The starting design is a 75-residue minibinder that lays helices 1 and 3, along with an acidic loop, against a phosphoserine phosphatase from Saccharomycodaceae. Every structure here is computed, and each effect on binding comes from a calculation rather than an experiment.

Target sequence: MAYLTIIANNDSFDEKYLNEFLKINKLETFKQIVLSSNKAIRFELPENTDIFTQHDIQYPEDKPENLVAVVNNYNKFKPELAIFDMDSTLIYQEVIELIAFYANVEDKVKEITDRAMNNEIDFKESLTLRCSLLTGVPLETLYQEIIKKIVVTEGVPEFVKFLKGLGCKTGVISGGFEPFAKYIQQQLSLDYMKANNLVIEEGKLTGGLTGEIVDGQCKAVTLKRLAQENNIDIEKTLMVGDGGNDLLAMAAAGYGVAWNAKPAVQIQAPSRLNSKNMIDIAYIFGYNDEEIKNLI

Starting binder: MRYRKFLIQMRKELKKYAKENESFEKLLKELEELLEGLDDDDGDFDEDDYDFLSDMSDFFEAFEDAIDEYEKKKR

The two are predicted to dock like this:
């Protein structure tokens, strides 16, 4: 059984746009399962009409900003392990940009980023060079200044509570630095955290790193390891991220969601959501407002 | 076989791009090779093989780069 879920990108559907969407996709006679009044509707798609995939969906006019449509094959998804990227996913910011501004090394960070994007250096080399720019910086001062600029993405605390209400274990796996991933883990009460470990001597950054480098492979392997260690079926795992380095983990997981991701990432991901409130992922899983409220 | 299911869905999207731009045909061939490595007839394949995961990551980056370039030319 396939399910089509449509979610208003804003607080509610534009009624005229919604009616046109239903008409162009020949959904006007289908039974509507209301997940959220004026916000989220689900349709059961009969097996003999399995012509509906995400790329079969037509949007009225060239204004896709009104709603998003997602197709999947489960009545209700109940994840038992959920892994998130941090930057541009759990928080609005890219922490490296905040650090570069604080340390007045924006030009140097941009140079390193450009070299990585031009394949002159790989991720590990890029990370090492960026860390070396922080040599001698007092960690506590850097930490305090950066956390002031971090803003948790709207709906993340509610979505994490929703997942915990389902009995789901939660974690953040970040290609960024441990102190900030730890801060987010604590703010959201996540069960797991993994990020790159900075070497610190006498309260100051040495510019060095220790331990395993967290790249896309590391994210996928770690997700699988956490599932195995907790006796969780891989089919009941969730990966949420915005970047290309999350795709391998999404492929490894039972379900993957590209969150406000670049077009190229959204095209590759198994599902996508371009919304301002992360709680909306719960509608993709098939939960209505009452069910969500009872779990938070 | 989570990776196989993921790559099959991605193949559908990649075929749409390959119809419009032959530069995507090389990527489609690379994707088919990844799928052949995961064929159901090869039950001994280790999905966690580092070389395989590296090949997948390289493919994802190549596809992303190709899409970014394609979108840039449409402007």
């Amino acid at each position: 059984m396939a399910y089509l879920t449509i979610i208003a990108n804003n607080d509610s559907f534009d009624e005229k746009y919604l009616n046109e969407f239903l008409k162009i996709n020949k959904l006007e006679t289908f039974k509507q399962i209301v997940l959220s009044s004026n916000k989220a509707i689900r349709f059961e798609l009969p097996e003999n009409t399995d012509i509906f995939t995400q790329h079969d969906i037509q949007y009225p006019e060239d204004k896709p900003e009104n709603l998003v449509a997602v197709v999947n094959n489960y009545n209700k998804f109940k994840p038992e392990l959920a892994i998130f990227d941090m930057d541009s996913t759990l928080i609005y910011q890219e922490v490296i940009e905040l650090i570069a501004f604080y340390a007045n090394v924006e030009d140097k960070v941009k140079e390193i980023t450009d070299r990585a994007m031009n394949n002159e250096i790989d991720f590990k080399e890029s990370l090492t060079l960026r860390c070396s720019l922080l040599t001698g910086v007092p960690l506590e001062t850097l930490y305090q200044e950066i956390i002031k600029k971090i803003v948790v993405t709207e709906g993340v605390p509610e979505f994490v509570k929703f997942l915990k209400g389902l009995g789901c274990k939660t974690g953040v796996i970040s290609g960024g630095f441990e102190p900030f991933a730890k801060y987010i883990q604590q703010q959201l009460s996540l069960d797991y955290m993994k990020a790159n470990n900075l070497v610190i001597e006498e309260g100051k950054l040495t510019g060095g790193l220790t331990g395993e480098i967290v790249d896309g492979q590391c994210k996928a392997v770690t997700l699988k390891r956490l599932a195995q260690e907790n006796n969780i079926d891989i089919e009941k795992t969730l990966m949420v991220g915005d970047g290309g380095n999350d795709l391998l983990a999404m492929a490894a997981a039972g379900y993957g969601v590209a969150w406000n991701a670049k077009p190229a990432v959204q095209i590759q991901a198994p599902s996508r959501l371009n919304s301002k409130n992360m709680i909306d992922i719960a509608y993709i899983f098939g939960y209505n407002d009452e069910e969500i409220k009872n779990l938070i | 076989m989570r990776y196989r299911k993921f790559l099959i869905q991605m193949r559908k999207e990649l075929k749409k791009y390959a119809k419009e731009n032959e530069s995507f045909e090389k990527l489609l061939k690379e994707l088919e090779e990844l799928l052949e490595g995961l064929d159901d007839d090869d039950g001994d394949f280790d999905e966690d093989d580092y070389d395989f995961l590296s090949d997948m990551s390289d493919f994802f980056e190549a596809f992303e780069d190709a899409i970014d370039e394609y979108e840039k030319k449409k402007r």

On binder helix 1, Arg2 forms a salt bridge with target Glu235, while Tyr3 and Phe6 lie over target Ala251. The binder's loop residues Glu47 and Asp48 pair with target Lys224. Along helix 3, Leu53, Met56 and Phe60 gather around target Leu248, and Phe63 and Ile67 meet target Ile267.

The first mutant combines M10Q, S57E and F63Q, and according to the structural model it increases binding. Binder Met10 simply rests against target Gln268, whereas Gln10 hydrogen-bonds to its backbone. On helix 3, Ser57 hardly reaches target Gln217 and Leu248, but the longer Glu57 contacts both and hydrogen-bonds to Gln217. Binder Gln63 keeps Phe63's contact with Gln268 and gives up Ile267. Polar partners plausibly suit these target glutamines, though no single replacement can take the credit. This becomes the running best.

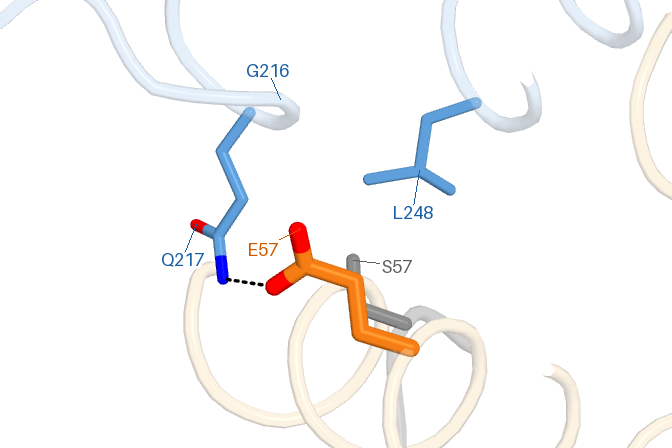
S57E beside target Gly216, Gln217 and Leu248, with the old side chain gray, the new one orange and target residues blue. Dashes in these pictures mark polar contacts in a single prediction; only those that persist from model to model count as bonds in the text.

For the M56E, E61H mutant, the predicted verdict is a greatly impaired binder. The model cannot place it reliably, so there are no new contacts to read. Binder Met56 normally lies against target Leu248, while Glu61 only grazes target Asn119. Putting a carboxylate against a leucine is the likelier problem, and neither replacement is kept.

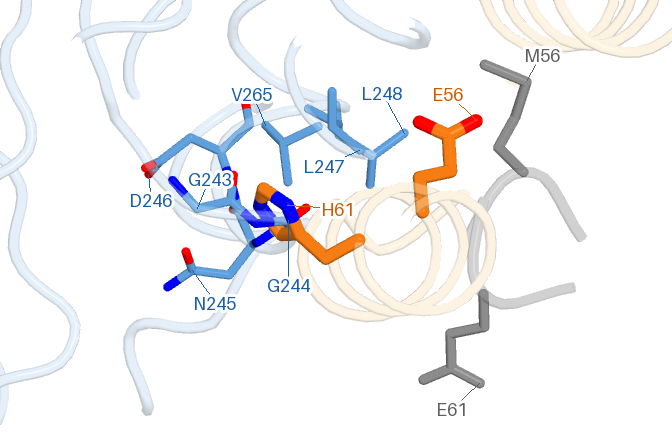
M56E and E61H, laid onto the earlier design's pose, near target Leu247, Leu248 and Val265.

Y50S with E71L is a predicted gain for binding. Binder Glu71 has no steady partner, but Leu71 reaches target Ile267, a sensible hydrophobic match. Ser50 gives up most of Tyr50's contact with target Gln217. Over on helix 1, Glu13 gains contact with target Gln54, and Lys16 bonds to the backbone of target Ile51. Both replacements join the running best.

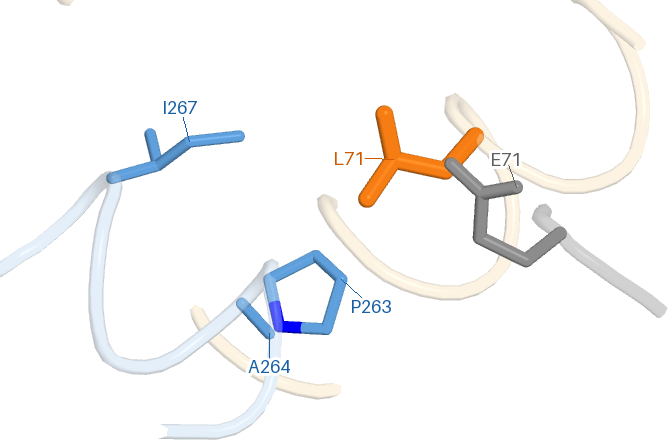
E71L with target Pro263, Ala264 and Ile267.

Computed binding verdict for F6W with E64I: much worsened. Binder Phe6 sits on target Ala251 and Pro270; Trp6 trades the proline for contact with Gln268, including a backbone hydrogen bond. Ile64 meets target Ala264, which Glu64 only brushes. However, binder Glu13 loses its backbone bonds to target Gln54 and His55, so the local gains may come at a cost further along helix 1.

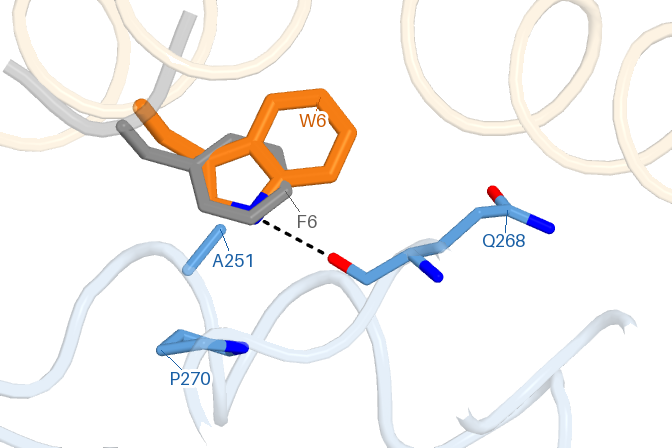
F6W with target Ala251, Gln268 and Pro270.

F6W with E47D may make the binder less potent at binding than the running best, the model suggests. Here Trp6 keeps both of Phe6's partners and adds the bond to target Gln268, and the shorter Asp47 still pairs with target Lys224. The losses lie elsewhere: binder Lys5 parts from target Glu235, and Glu13 from target Gln54.

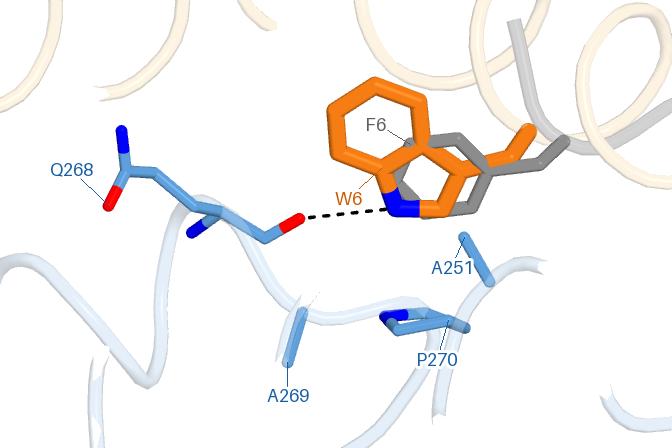
F6W with target Ala251, Gln268, Ala269 and Pro270.

In the structural model, combining F6W, F60M and I67V decreases binding. Binder Trp6 again swaps target Pro270 for Gln268. Met60 preserves Phe60's contacts with target Leu247 and Leu248 and adds a hydrogen bond to Gln268 involving backbone, while the smaller Val67 loses touch with Gln268. New polar contacts from binder Asp65 and Asp68 apparently do not compensate, and Glu13 again releases target Gln54 and His55.

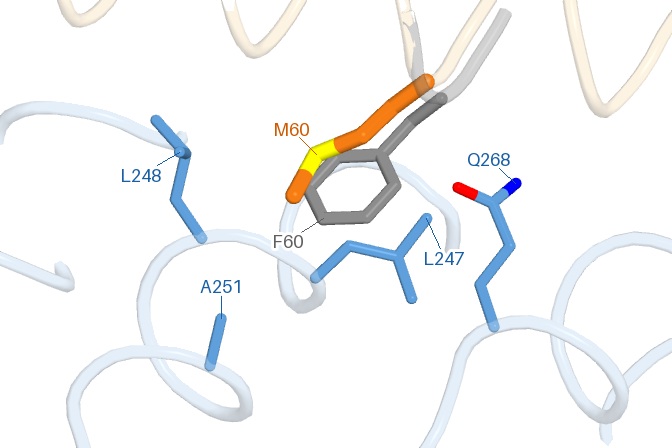
F60M with target Leu247, Leu248, Ala251 and Gln268.

The D48A, L53Q, L71P mutant is predicted to be a severely impaired binder. No dependable binding arrangement emerges, but each replacement has a plausible cost. Ala48 cannot make Asp48's salt bridge to target Lys224, and Gln53 puts a polar group where Leu53 meets target Leu248. Pro71 replaces the leucine on target Ile267 with a residue that tends to break helices.

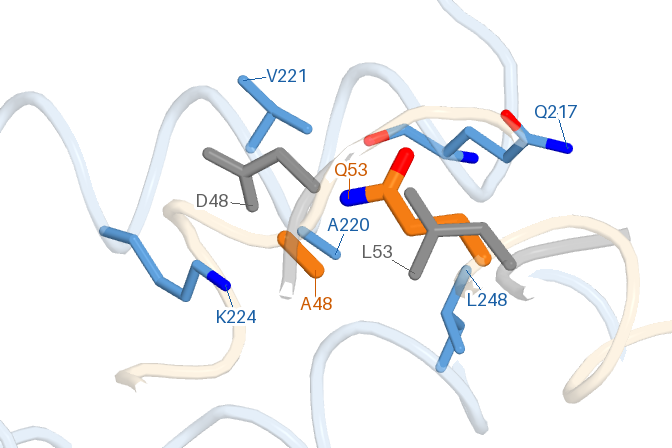
L53Q and D48A, laid onto the earlier design's pose, with target Gln217, Val221, Lys224 and Leu248.

F6W with Q9K is a large computed loss for binding. Binder Trp6 touches the same target residues as Phe6, and Lys9 finds no steady partner where Gln9 skims target Thr49 and Thr53. Once more Glu13 loses target Gln54 and His55. All the Trp6 mutants fall behind, which suggests that the larger ring disturbs the seating of helix 1, although it is never tested alone.

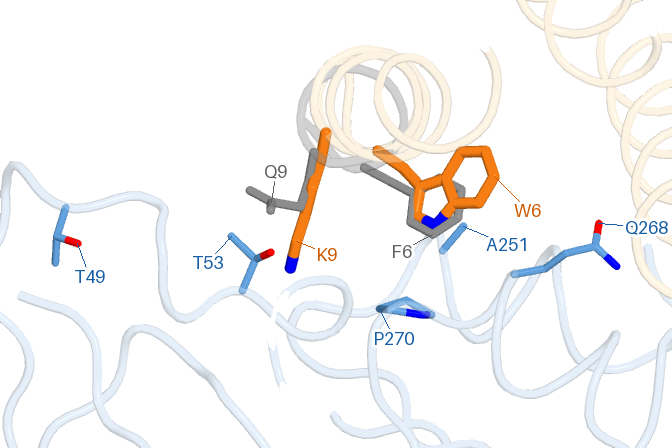
F6W and Q9K with target Thr49, Thr53, Ala251, Gln268 and Pro270.

Predicted binding verdict for Y3F with L53I: sharply worsened. Binder Phe3, lacking the tyrosine hydroxyl, loses target Ala252, and the beta-branched Ile53 keeps target Gln217 but loses Leu248. The binder shifts, bringing its loop residues Asp44 and Phe45 onto target Lys224 while Lys5 and Glu13 lose polar contacts. Even conservative replacements seem able to upset this fit.

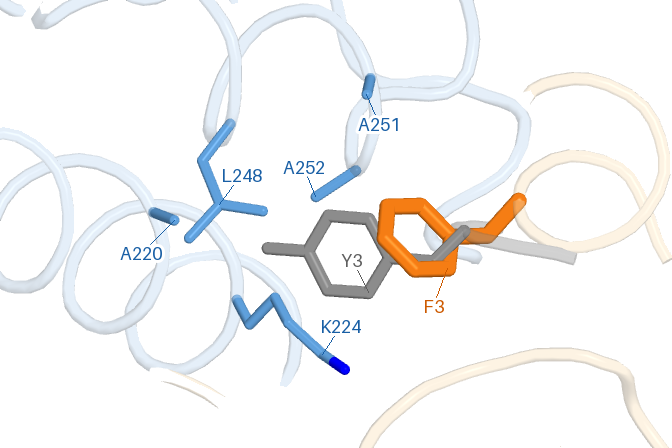
Y3F with target Lys224, Leu248, Ala251 and Ala252.

Together, F6L, E13R and E47A are expected to leave the binder less potent at binding than the running best. Leu6 keeps Phe6's partners. Arg13, though, abandons Glu13's hydrogen bonds to target Thr53, Gln54 and His55 and lies against Ile267 instead. That makes chemical sense, since arginine cannot accept hydrogen bonds as a carboxylate does. Ala47 still touches target Lys224 but forfeits the salt bridge.

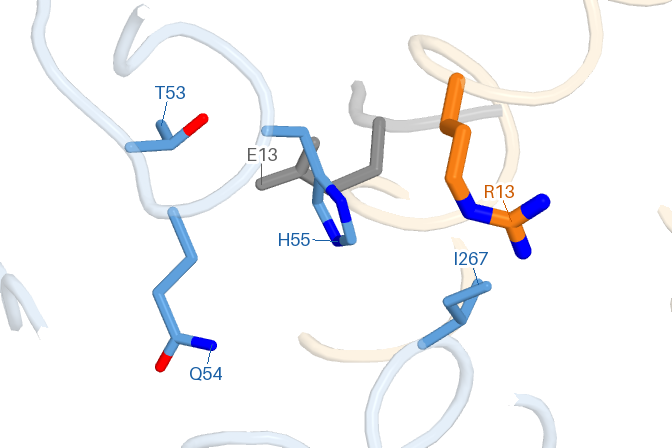
E13R with target Thr53, Gln54, His55 and Ile267.

According to the model, E47Y with Y70T decreases binding. Binder Tyr47 makes only glancing contact with target Lys224, in place of a charge pair. Thr70 loses Tyr70's faint contact with target His55, and binder Glu13 also lets go of target Thr53 and Gln54.

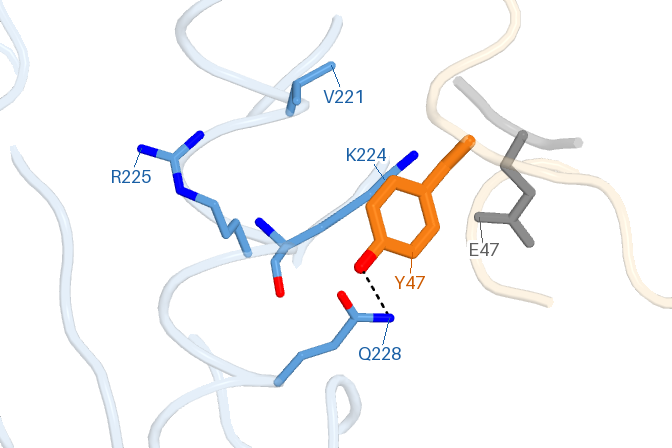
E47Y with target Val221, Lys224, Arg225 and Gln228.

For Y3D, E47Y and E64I, the modelled verdict is a heavily impaired binder. The short, charged Asp3 loses target Leu248 and scarcely reaches Ala251 and Ala252, all of which Tyr3 covers. The binder shifts, with Tyr47 settling on target Ala220, Val221, Lys224 and Ala252, and Ile64 on Ala264 and Val265. That new packing apparently cannot replace Tyr3 and the polar contacts lost at binder positions 5, 13 and 47.

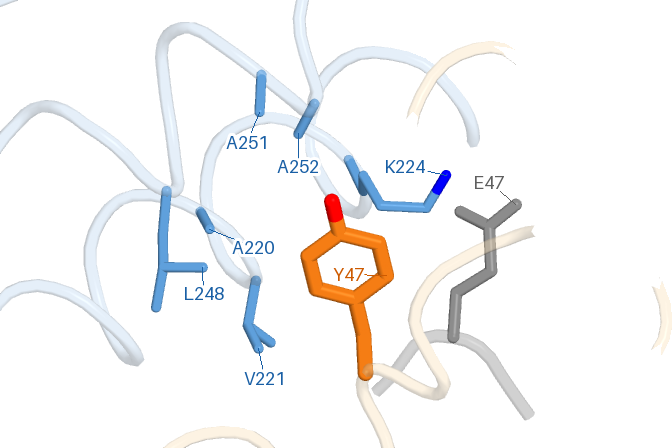
E47Y with target Ala220, Val221, Lys224 and Ala252.

Q10I with E64Q is a predicted loss for binding. Binder Ile10 cannot make Gln10's side-chain hydrogen bond to the backbone of target Gln268. Gln64 sits more firmly on target Ala264 than Glu64 does, but Glu13 loses target Gln54 and His55. The result fits a useful role for Gln10 without isolating it.

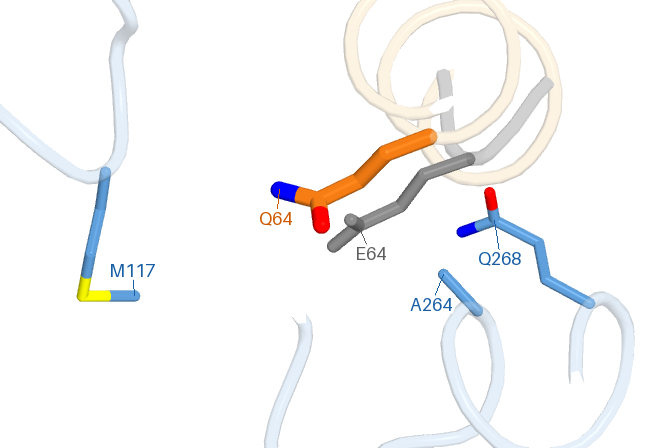
E64Q with target Met117, Ala264 and Gln268.

Computed binding verdict for S50I, E57G and Q63N: far worse. The model finds no trustworthy placement, so any explanation rests on the old contacts. Gly57 removes the side chain engaging target Gln217 and Leu248 and may loosen helix 3. Asn63 may be too short for the hydrogen bond that Gln63 makes to target Gln268 in the running best. Ile50 adds bulk where Ser50 only brushes Gln217.

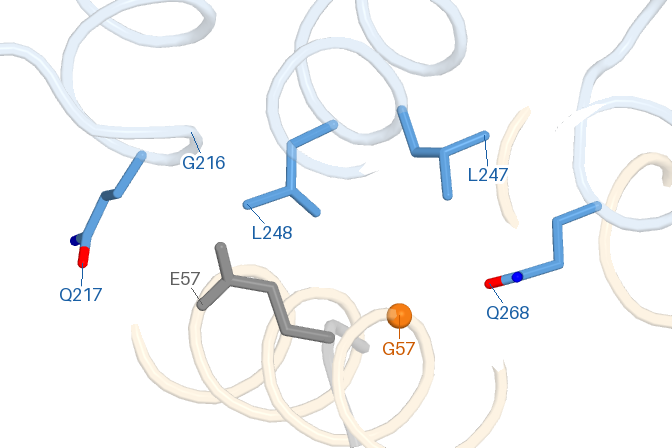
E57G with target Gly216, Gln217, Leu247, Leu248 and Gln268.

The best design overall carries M10Q, Y50S, S57E, F63Q and E71L. It is predicted to bind far better than the starting design, with a confidently modelled interface.

Final binder: MRYRKFLIQQRKELKKYAKENESFEKLLKELEELLEGLDDDDGDFDEDDSDFLSDMEDFFEAQEDAIDEYLKKKR

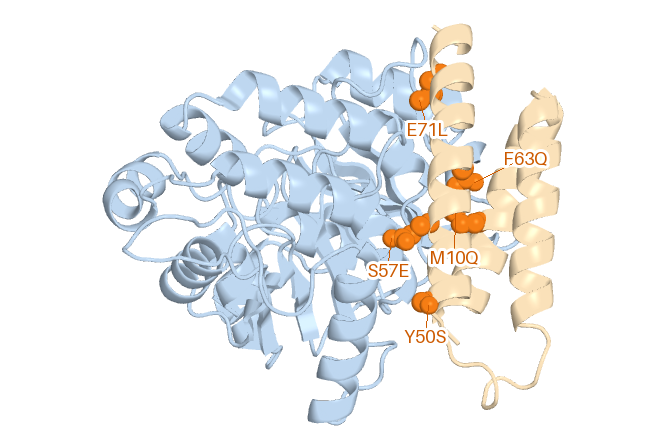
The final complex, with the target pale blue, the binder pale orange and the side chains that differ from the start as orange spheres.

The predictions favor a hydrophobic center with well-placed polar groups around it, with the caveat that every replacement comes in combination. On the binder, they favor Tyr3 and Phe6 over target Ala251, Leu53, Met56 and Phe60 around target Leu248, and Ile67 and Leu71 on target Ile267. Target Gln268 suits glutamines at binder positions 10 and 63, and target Gln217 suits a glutamate at 57.

At the edges, they favor acids at binder 47 and 48 for target Lys224, and basic residues at 2 and 5 for target Glu235. Binder Glu13 deserves particular care, since its contacts with the target's Thr53 to His55 stretch erode in every losing mutant that can be placed. The predictions argue against tryptophan at binder position 6, polar or charged groups at 53 and 56, trimming Tyr3, and proline or glycine in helix 3.